# Antibody Fv variants against a DUF2442 domain-containing protein

The target is a DUF2442 domain-containing protein from Pseudomonadota.

Target sequence: MTISATEVRFDPDTMWVHLADGRILGVPLAWFPRLNTAGPEDLAQVQITPYGLHWDTLDEDISVPALLAEVPKLAAE

Starting Fv, numbered sequentially along each chain: VH: QVQLVQSGAEVKKPGSSVKVSCKASGYIFDDSSISWVRQAPGQGLEWIGGIYPEKGKTNYNAKFQGRVTITVDKSTTTAYMELSSLRSEDTAVYFCARPFPDSNGYIMLVWGQGTTVTVSS VL: DIQMTQSPSSLSASVGDRVTITCKASQSIISHLAWYQQKPGKAPKFLIYAASYLGSGVPDRFSGSGSGTDFTLTISSLQPEDFATYFCQQYLITPVTFGQGTKLEIK

The two are predicted to dock like this:
Amino acid sequence: MTISATEVRFDPDTMWVHLADGRILGVPLAWFPRLNTAGPEDLAQVQITPYGLHWDTLDEDISVPALLAEVPKLAAE
Amino acid sequence: QVQLVQSGAEVKKPGSSVKVSCKASGYIFDDSSISWVRQAPGQGLEWIGGIYPEKGKTNYNAKFQGRVTITVDKSTTTAYMELSSLRSEDTAVYFCARPFPDSNGYIMLVWGQGTTVTVSS
Amino acid sequence: DIQMTQSPSSLSASVGDRVTITCKASQSIISHLAWYQQKPGKAPKFLIYAASYLGSGVPDRFSGSGSGTDFTLTISSLQPEDFATYFCQQYLITPVTFGQGTKLEIK
């Protein structure tokens, strides 16, 4: 069973990914140049899929299982 | 832990081809791109290209376009880089690397141990 | 393509010294710059992303700064394990490109 995202919100430097199990991931936009340089209108057009997050106009795909595996290791404080 | 293990050293003649393998473990193979970077003796690093396994999407440095093919085998979680029409200036250590886990990653977080390719008569 | 130029090409320093390495991009890369450390015979090791953010497990004596075209890597108190070659890399546009490297040697 894969934990899926339920909602995505954006701050100027952070993408906040809400998960089906109640967790919220803070993901630095600076990891993803296409997201970090996108206008708010393009960024807001995220599609939440069973597999992850997708942006048609930015040609960007991010796996939620991959974020869960990597965010603690890369952003650990 | 994420690990990339590459095939062994190769000695090739000019005009031939080389295919280097990169076995990945410790993460979901389909979730992240694999990139290839080379380093000629005593020189800097040069990006060759990459592949996103989930979609089979490739991106190549124009310098290598037409001579390089990057592929994956999802069943063995292995990426391959094949460089054809080899020249002496292709002598280098070839690295695979895994960037941040997305379809377009370009920061090389984890590196393979390198594969030395020597092109000589 | 975006050219990355490092300076100096090499330097000698003693344990405990403060060392600064610079990296210049041929056009603005905003802050999309990474730094790597490479020891002889080894693969590069990731240090810094987004000009200033340390990778996991990287000692805090390493720091990065800059934006636009001019960037700096600083080691605040050099340790024996820090003698290596350091590379910058822009990752804003493909082909991603690396500086030519700065070799840091023991004095």

Every structure and binding outcome here comes from prediction, and nothing is measured.

## CDR-H3 and the light chain

The first variant carries heavy-chain Asp102Phe/Ser103Phe. Asp102 lies against target Phe32 and the like-charged Glu60, while Ser103 hydrogen-bonds to the backbone of target Asp61. The pair is predicted to weaken binding greatly. No reliable pose emerges, possibly because two rings cannot fit against this strand.

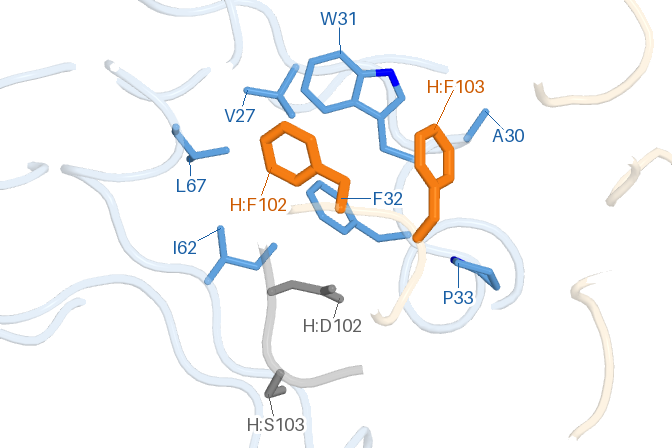
Heavy-chain Asp102Phe/Ser103Phe is overlaid on the earlier pose, with old side chains gray, new ones orange and target residues, including Trp31, Phe32 and Ile62, blue. These views use one predicted model apiece and draw its polar contacts as dashes; a bond that most other predictions lack is treated as absent in the text.

Heavy-chain Leu109Trp comes next, with light-chain His32Gln. Leu109 has no stable target contact, whereas His32 touches target Pro33 and hydrogen-bonds to Asn36. The variant is far inferior by the score. It cannot be placed with confidence, so the cause remains open.

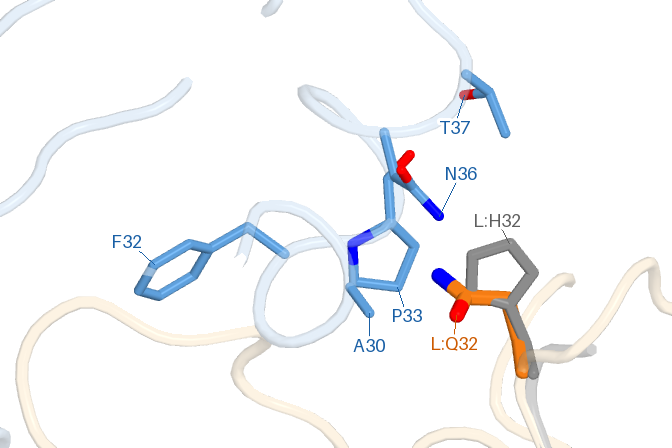
Light-chain His32Gln is overlaid on the earlier pose beside target Pro33 and Asn36.

Heavy-chain Arg98Lys/Asp102Gly replaces an arginine salt-bridged to target Glu70 and the aspartate beside target Glu60. The modelled interface improves, and this becomes the working design. Lys98 keeps the bridge, Gly102 only grazes the strand, and heavy-chain Asn104 gains packing against Glu60. Relief of charge repulsion is plausible, although neither change is tested alone.

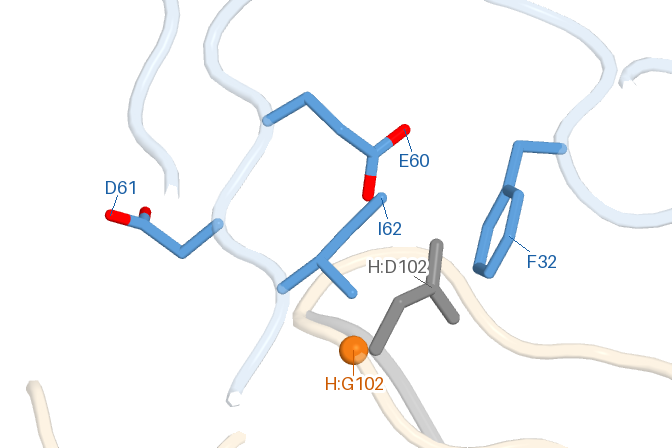
Heavy-chain Asp102Gly is shown with target Phe32, Glu60, Asp61 and Ile62.

Heavy-chain Gly105Val is paired with light-chain Tyr49Ile. The glycine has no lasting contact, and the framework tyrosine packs and hydrogen-bonds with target Trp31. Together they are predicted to strengthen binding, and both are carried forward. Val105 meets target Phe32, Ile49 covers Trp31 and Leu74, and the CDR-H3 backbone gains hydrogen bonds to target Glu60. Fuller burial of the hydrophobic patch may contribute.

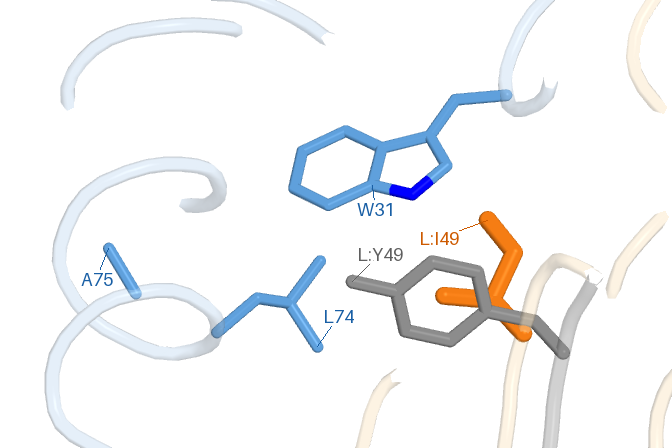
Light-chain Tyr49Ile is shown with target Trp31 and Leu74.

## The heavy-chain loops and light-chain framework

Heavy-chain Ser32Tyr alters a CDR-H1 residue with no consistent target partner. It is predicted to boost binding and joins the working design. The tyrosine rests on Ala66 and Glu70 of a target helix and hydrogen-bonds to Glu70, apparently spanning a gap that serine is too short to cross.

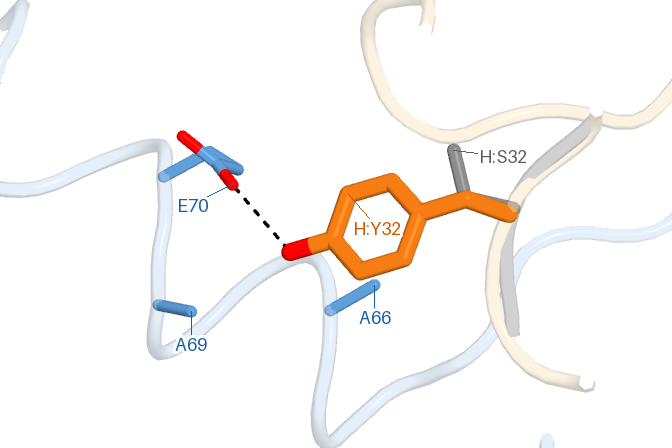
Heavy-chain Ser32Tyr appears beside target Ala66, Ala69 and Glu70.

In heavy-chain Pro101Thr/Gly102Gln, the original proline sits on target Ala66 and Glu70, and the glycine skims Phe32 and the strand. The modelled interface deteriorates. Thr101 touches target Phe32 instead, while Gln102 bonds to the backbone of target Ser63, which loses its contacts with heavy-chain Asp31. The altered loop may disturb its neighbours.

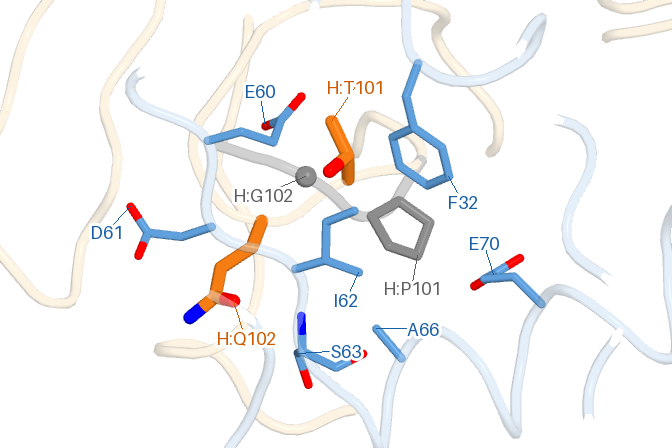
Heavy-chain Pro101Thr/Gly102Gln is shown with target Phe32, Ser63, Ala66 and Glu70.

Heavy-chain Tyr52His changes a CDR-H2 ring lying against target Asp61. Predicted binding is essentially unchanged, and tyrosine stays. Histidine makes no stable contact, which suggests that this packing contributes little.

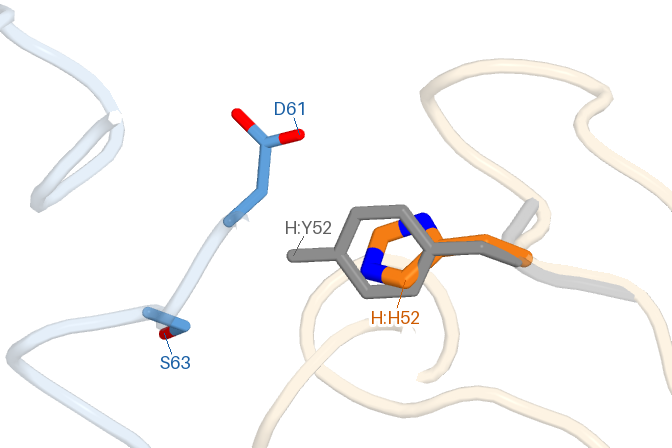
Heavy-chain Tyr52His appears near target Asp61 and Ser63.

Light-chain Ile49Tyr restores the starting residue where isoleucine covers target Trp31 and Leu74. The two are comparable by the score, and isoleucine is kept. Tyrosine reaches both residues too, so the earlier paired gain probably owes more to heavy-chain Val105.

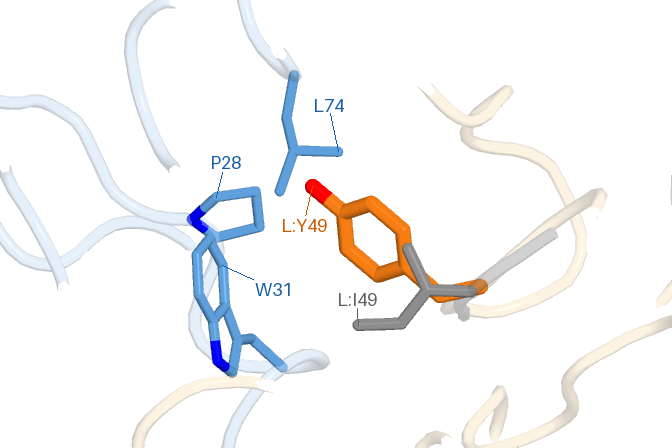
Light-chain Ile49Tyr is shown with target Pro28, Trp31 and Leu74.

Heavy-chain Pro101Gly/Ser103Tyr replaces the proline on the target helix and a serine hydrogen-bonded to target Glu60 and Asp61. This is predicted to impair binding. Gly101 hardly reaches the target, and Tyr103 keeps the bonds made by its backbone but not those of the serine hydroxyl. Both loop flexibility and lost polar contacts could matter.

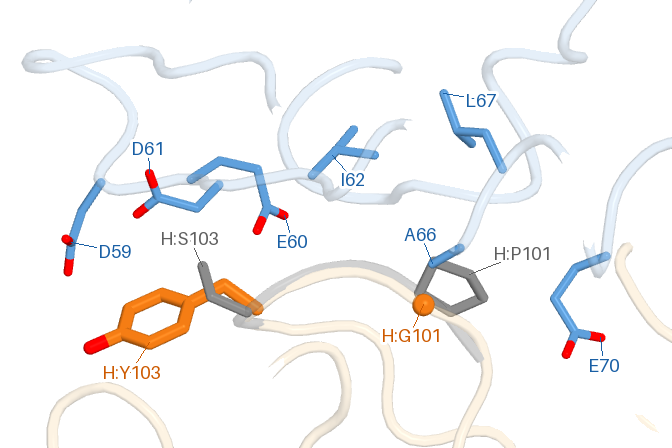
Heavy-chain Pro101Gly/Ser103Tyr appears with target Glu60, Asp61, Ala66 and Glu70.

Heavy-chain Pro101Gly/Asn104Ser removes the same proline along with an asparagine bonded to target Arg34, Glu60 and the Asp59 backbone. The modelled interface deteriorates sharply. Both new residues make only glancing contact, and heavy-chain Val105 leaves target Phe32. The loop appears to lose two supports at once, despite a new bond from heavy-chain Tyr106 to Arg34.

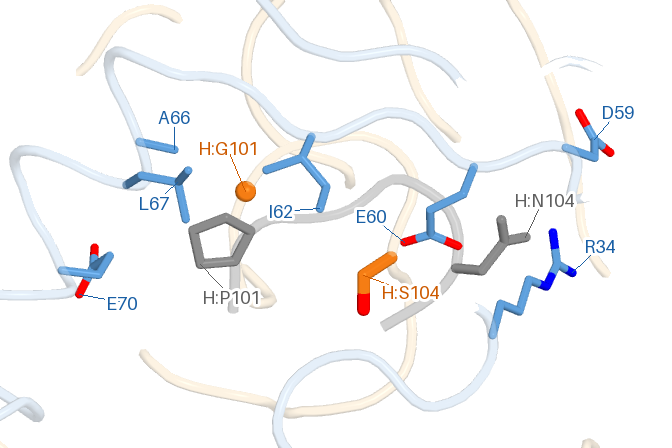
Heavy-chain Pro101Gly/Asn104Ser is shown with target Arg34, Asp59, Glu60 and Ala66.

## The light-chain loops

Light-chain His32Val/Tyr53Asp involves two loops: His32 contacts target Ala30, Pro33 and Asn36, and Tyr53 lies on Pro28 and Trp31. The combination is predicted to diminish binding substantially. Val32 retains only Pro33, losing the Asn36 hydrogen bond, while Asp53 bonds to Trp31 but leaves Pro28. The smaller side chains probably cover this largely nonpolar surface less well.

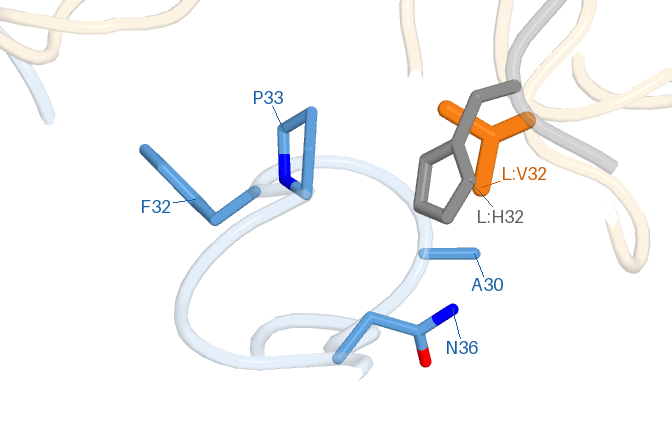
Light-chain His32Val appears beside target Ala30, Pro33 and Asn36.

Light-chain Ser52Arg lengthens a CDR-L2 residue with no regular target contact. By the score it is about level, and it is not adopted. Arginine merely brushes the target's C-terminal residues, Ala75 to Glu77, and probably remains largely in solvent.

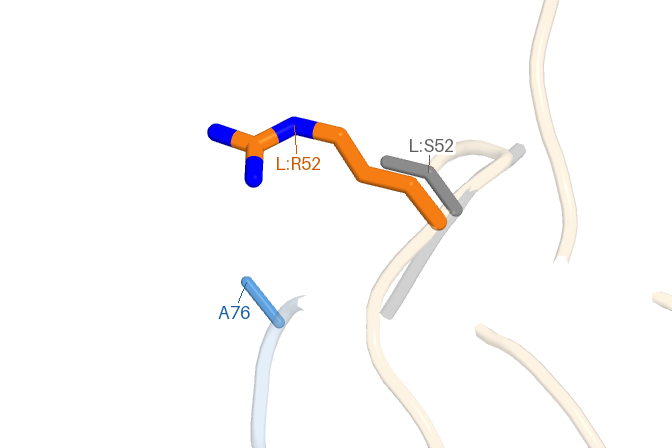
Light-chain Ser52Arg is shown near target Ala76.

## The acidic strand and surrounding surfaces

Heavy-chain Tyr52Arg/Asn104Leu replaces the ring on target Asp61 and the amide linking target Arg34, Asp59 and Glu60. The variant is inferior by the score. Arg52 scarcely meets Asp61, and Leu104 only packs against Arg34. Leucine's inability to reproduce the amide's hydrogen bonds is a likely factor.

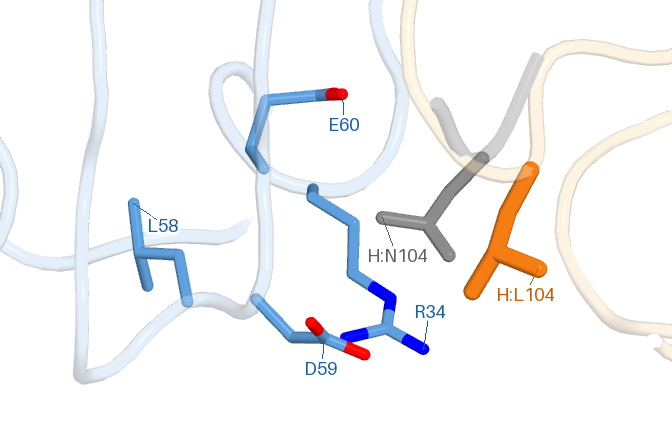
Heavy-chain Asn104Leu appears with target Arg34, Asp59 and Glu60.

Heavy-chain Asp31Tyr/Ser103Phe changes an aspartate bonded to target Ser63 and the serine bonded to Glu60 and Asp61. Binding is predicted to weaken. Tyr31 lies on target Ser63 and Pro65, Phe103 bonds only through its backbone, and heavy-chain Asn104 loses a bond to Glu60. Bulk at the strand may disrupt the polar network.

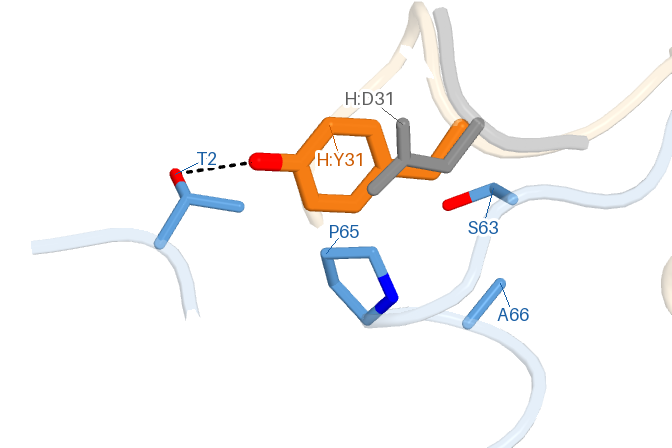
Heavy-chain Asp31Tyr is shown with target Ser63 and Pro65.

In light-chain Ile49His/Ala50Val, the isoleucine starts on target Trp31 and Leu74, and the alanine on Ala30. The changes are predicted to impair binding. Both new residues touch Trp31, but Leu74 loses contact with light-chain position 49 and Phe46. Uncovering this leucine could explain the decline.

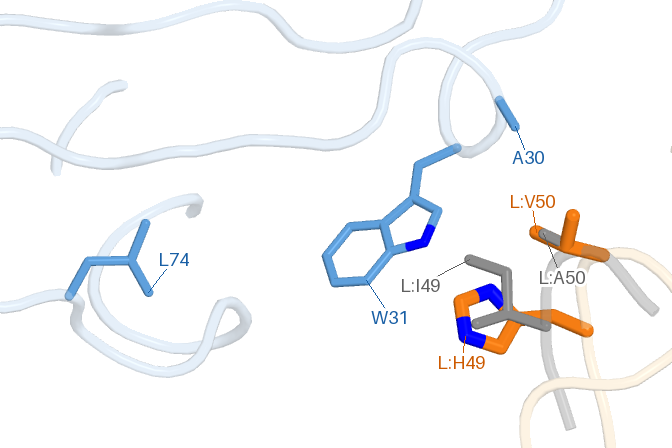
Light-chain Ile49His/Ala50Val appears beside target Ala30, Trp31 and Leu74.

Heavy-chain Asp31Tyr is next combined with light-chain Tyr53Ile, replacing the partner of target Ser63 and the ring on target Pro28 and Trp31. Predicted binding holds roughly steady, and neither change is kept. Tyr31 again covers Ser63 and Pro65, while Ile53 makes only faint contact. Either both are tolerated or their effects cancel.

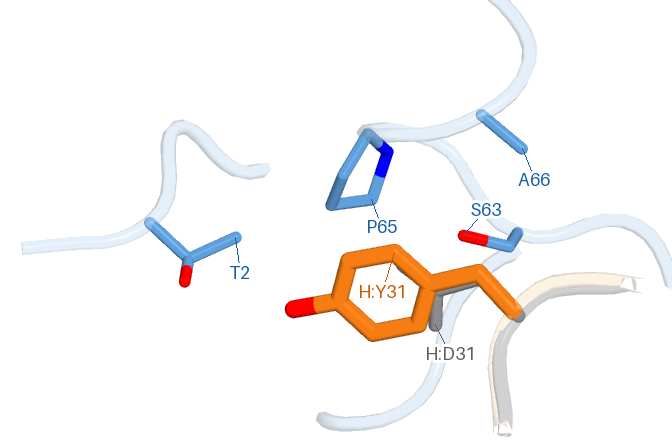
Heavy-chain Asp31Tyr appears with target Thr2, Ser63, Pro65 and Ala66.

Light-chain Ser52Lys places a positive charge where serine has no stable partner. The modelled interface is of much the same quality, so serine remains. Like arginine, lysine only skirts the target's C-terminus, with no steady salt bridge to Glu77.

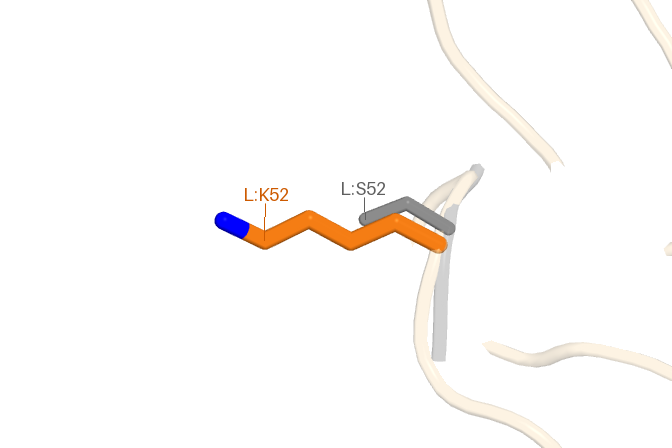
Light-chain Ser52Lys is shown with no target residue near enough to draw.

Heavy-chain Ser103Val/Asn104Val replaces both polar residues bonded along target Asp59 to Asp61. The pair is predicted to diminish binding. Val103 packs on the strand and keeps a backbone bond to Glu60, while Val104 touches only target Arg34. Nonpolar packing seems a poor substitute for hydrogen bonds on this charged surface.

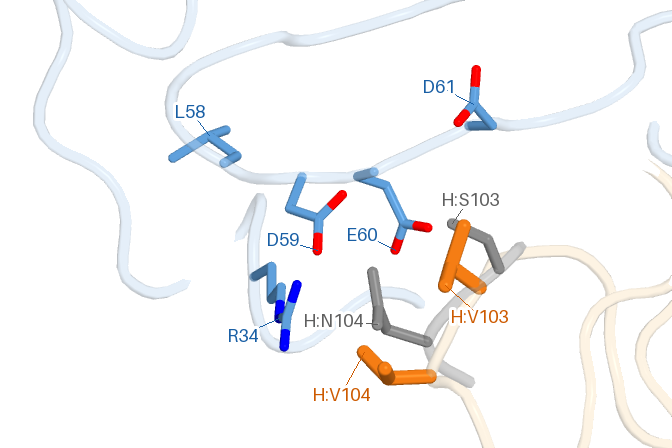
Heavy-chain Ser103Val/Asn104Val is shown with target Arg34, Asp59, Glu60 and Asp61.

## The whole interface

The best design carries heavy-chain Ser32Tyr/Arg98Lys/Asp102Gly/Gly105Val and light-chain Tyr49Ile. It is far superior to the start by the score, and its interface is predicted with confidence.

Final sequences: VH: QVQLVQSGAEVKKPGSSVKVSCKASGYIFDDYSISWVRQAPGQGLEWIGGIYPEKGKTNYNAKFQGRVTITVDKSTTTAYMELSSLRSEDTAVYFCAKPFPGSNVYIMLVWGQGTTVTVSS VL: DIQMTQSPSSLSASVGDRVTITCKASQSIISHLAWYQQKPGKAPKFLIIAASYLGSGVPDRFSGSGSGTDFTLTISSLQPEDFATYFCQQYLITPVTFGQGTKLEIK

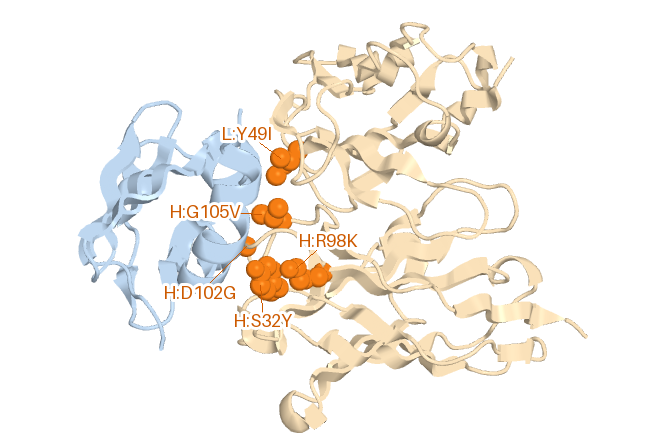
The final complex shows the target in pale blue and the binder in pale orange, with side chains that differ from the start as orange spheres.

Along the target's acidic strand, the predictions favor compact hydrogen-bonding residues, heavy-chain Ser103 and Asn104, preceded by Pro101 and a small, uncharged Gly102. Heavy-chain Lys55 and Lys57 supply complementary charge. At target Glu70, they favor tyrosine at heavy-chain 32 alongside a basic residue at 98.

The hydrophobic patch of target Trp31, Phe32 and Leu74 is best covered in the models by heavy-chain Phe100 and Val105, with isoleucine or tyrosine at light-chain 49. Light-chain His32 meets the neighbouring Pro33 and Asn36. Position 52 of either chain appears tolerant of the single changes tried.

The predictions disfavor bulky or nonpolar residues at heavy-chain 103 and 104, shortening Asn104, removing Pro101 or light-chain His32, and uncovering target Leu74. These cautions all rest on paired changes, so each residue's share remains uncertain.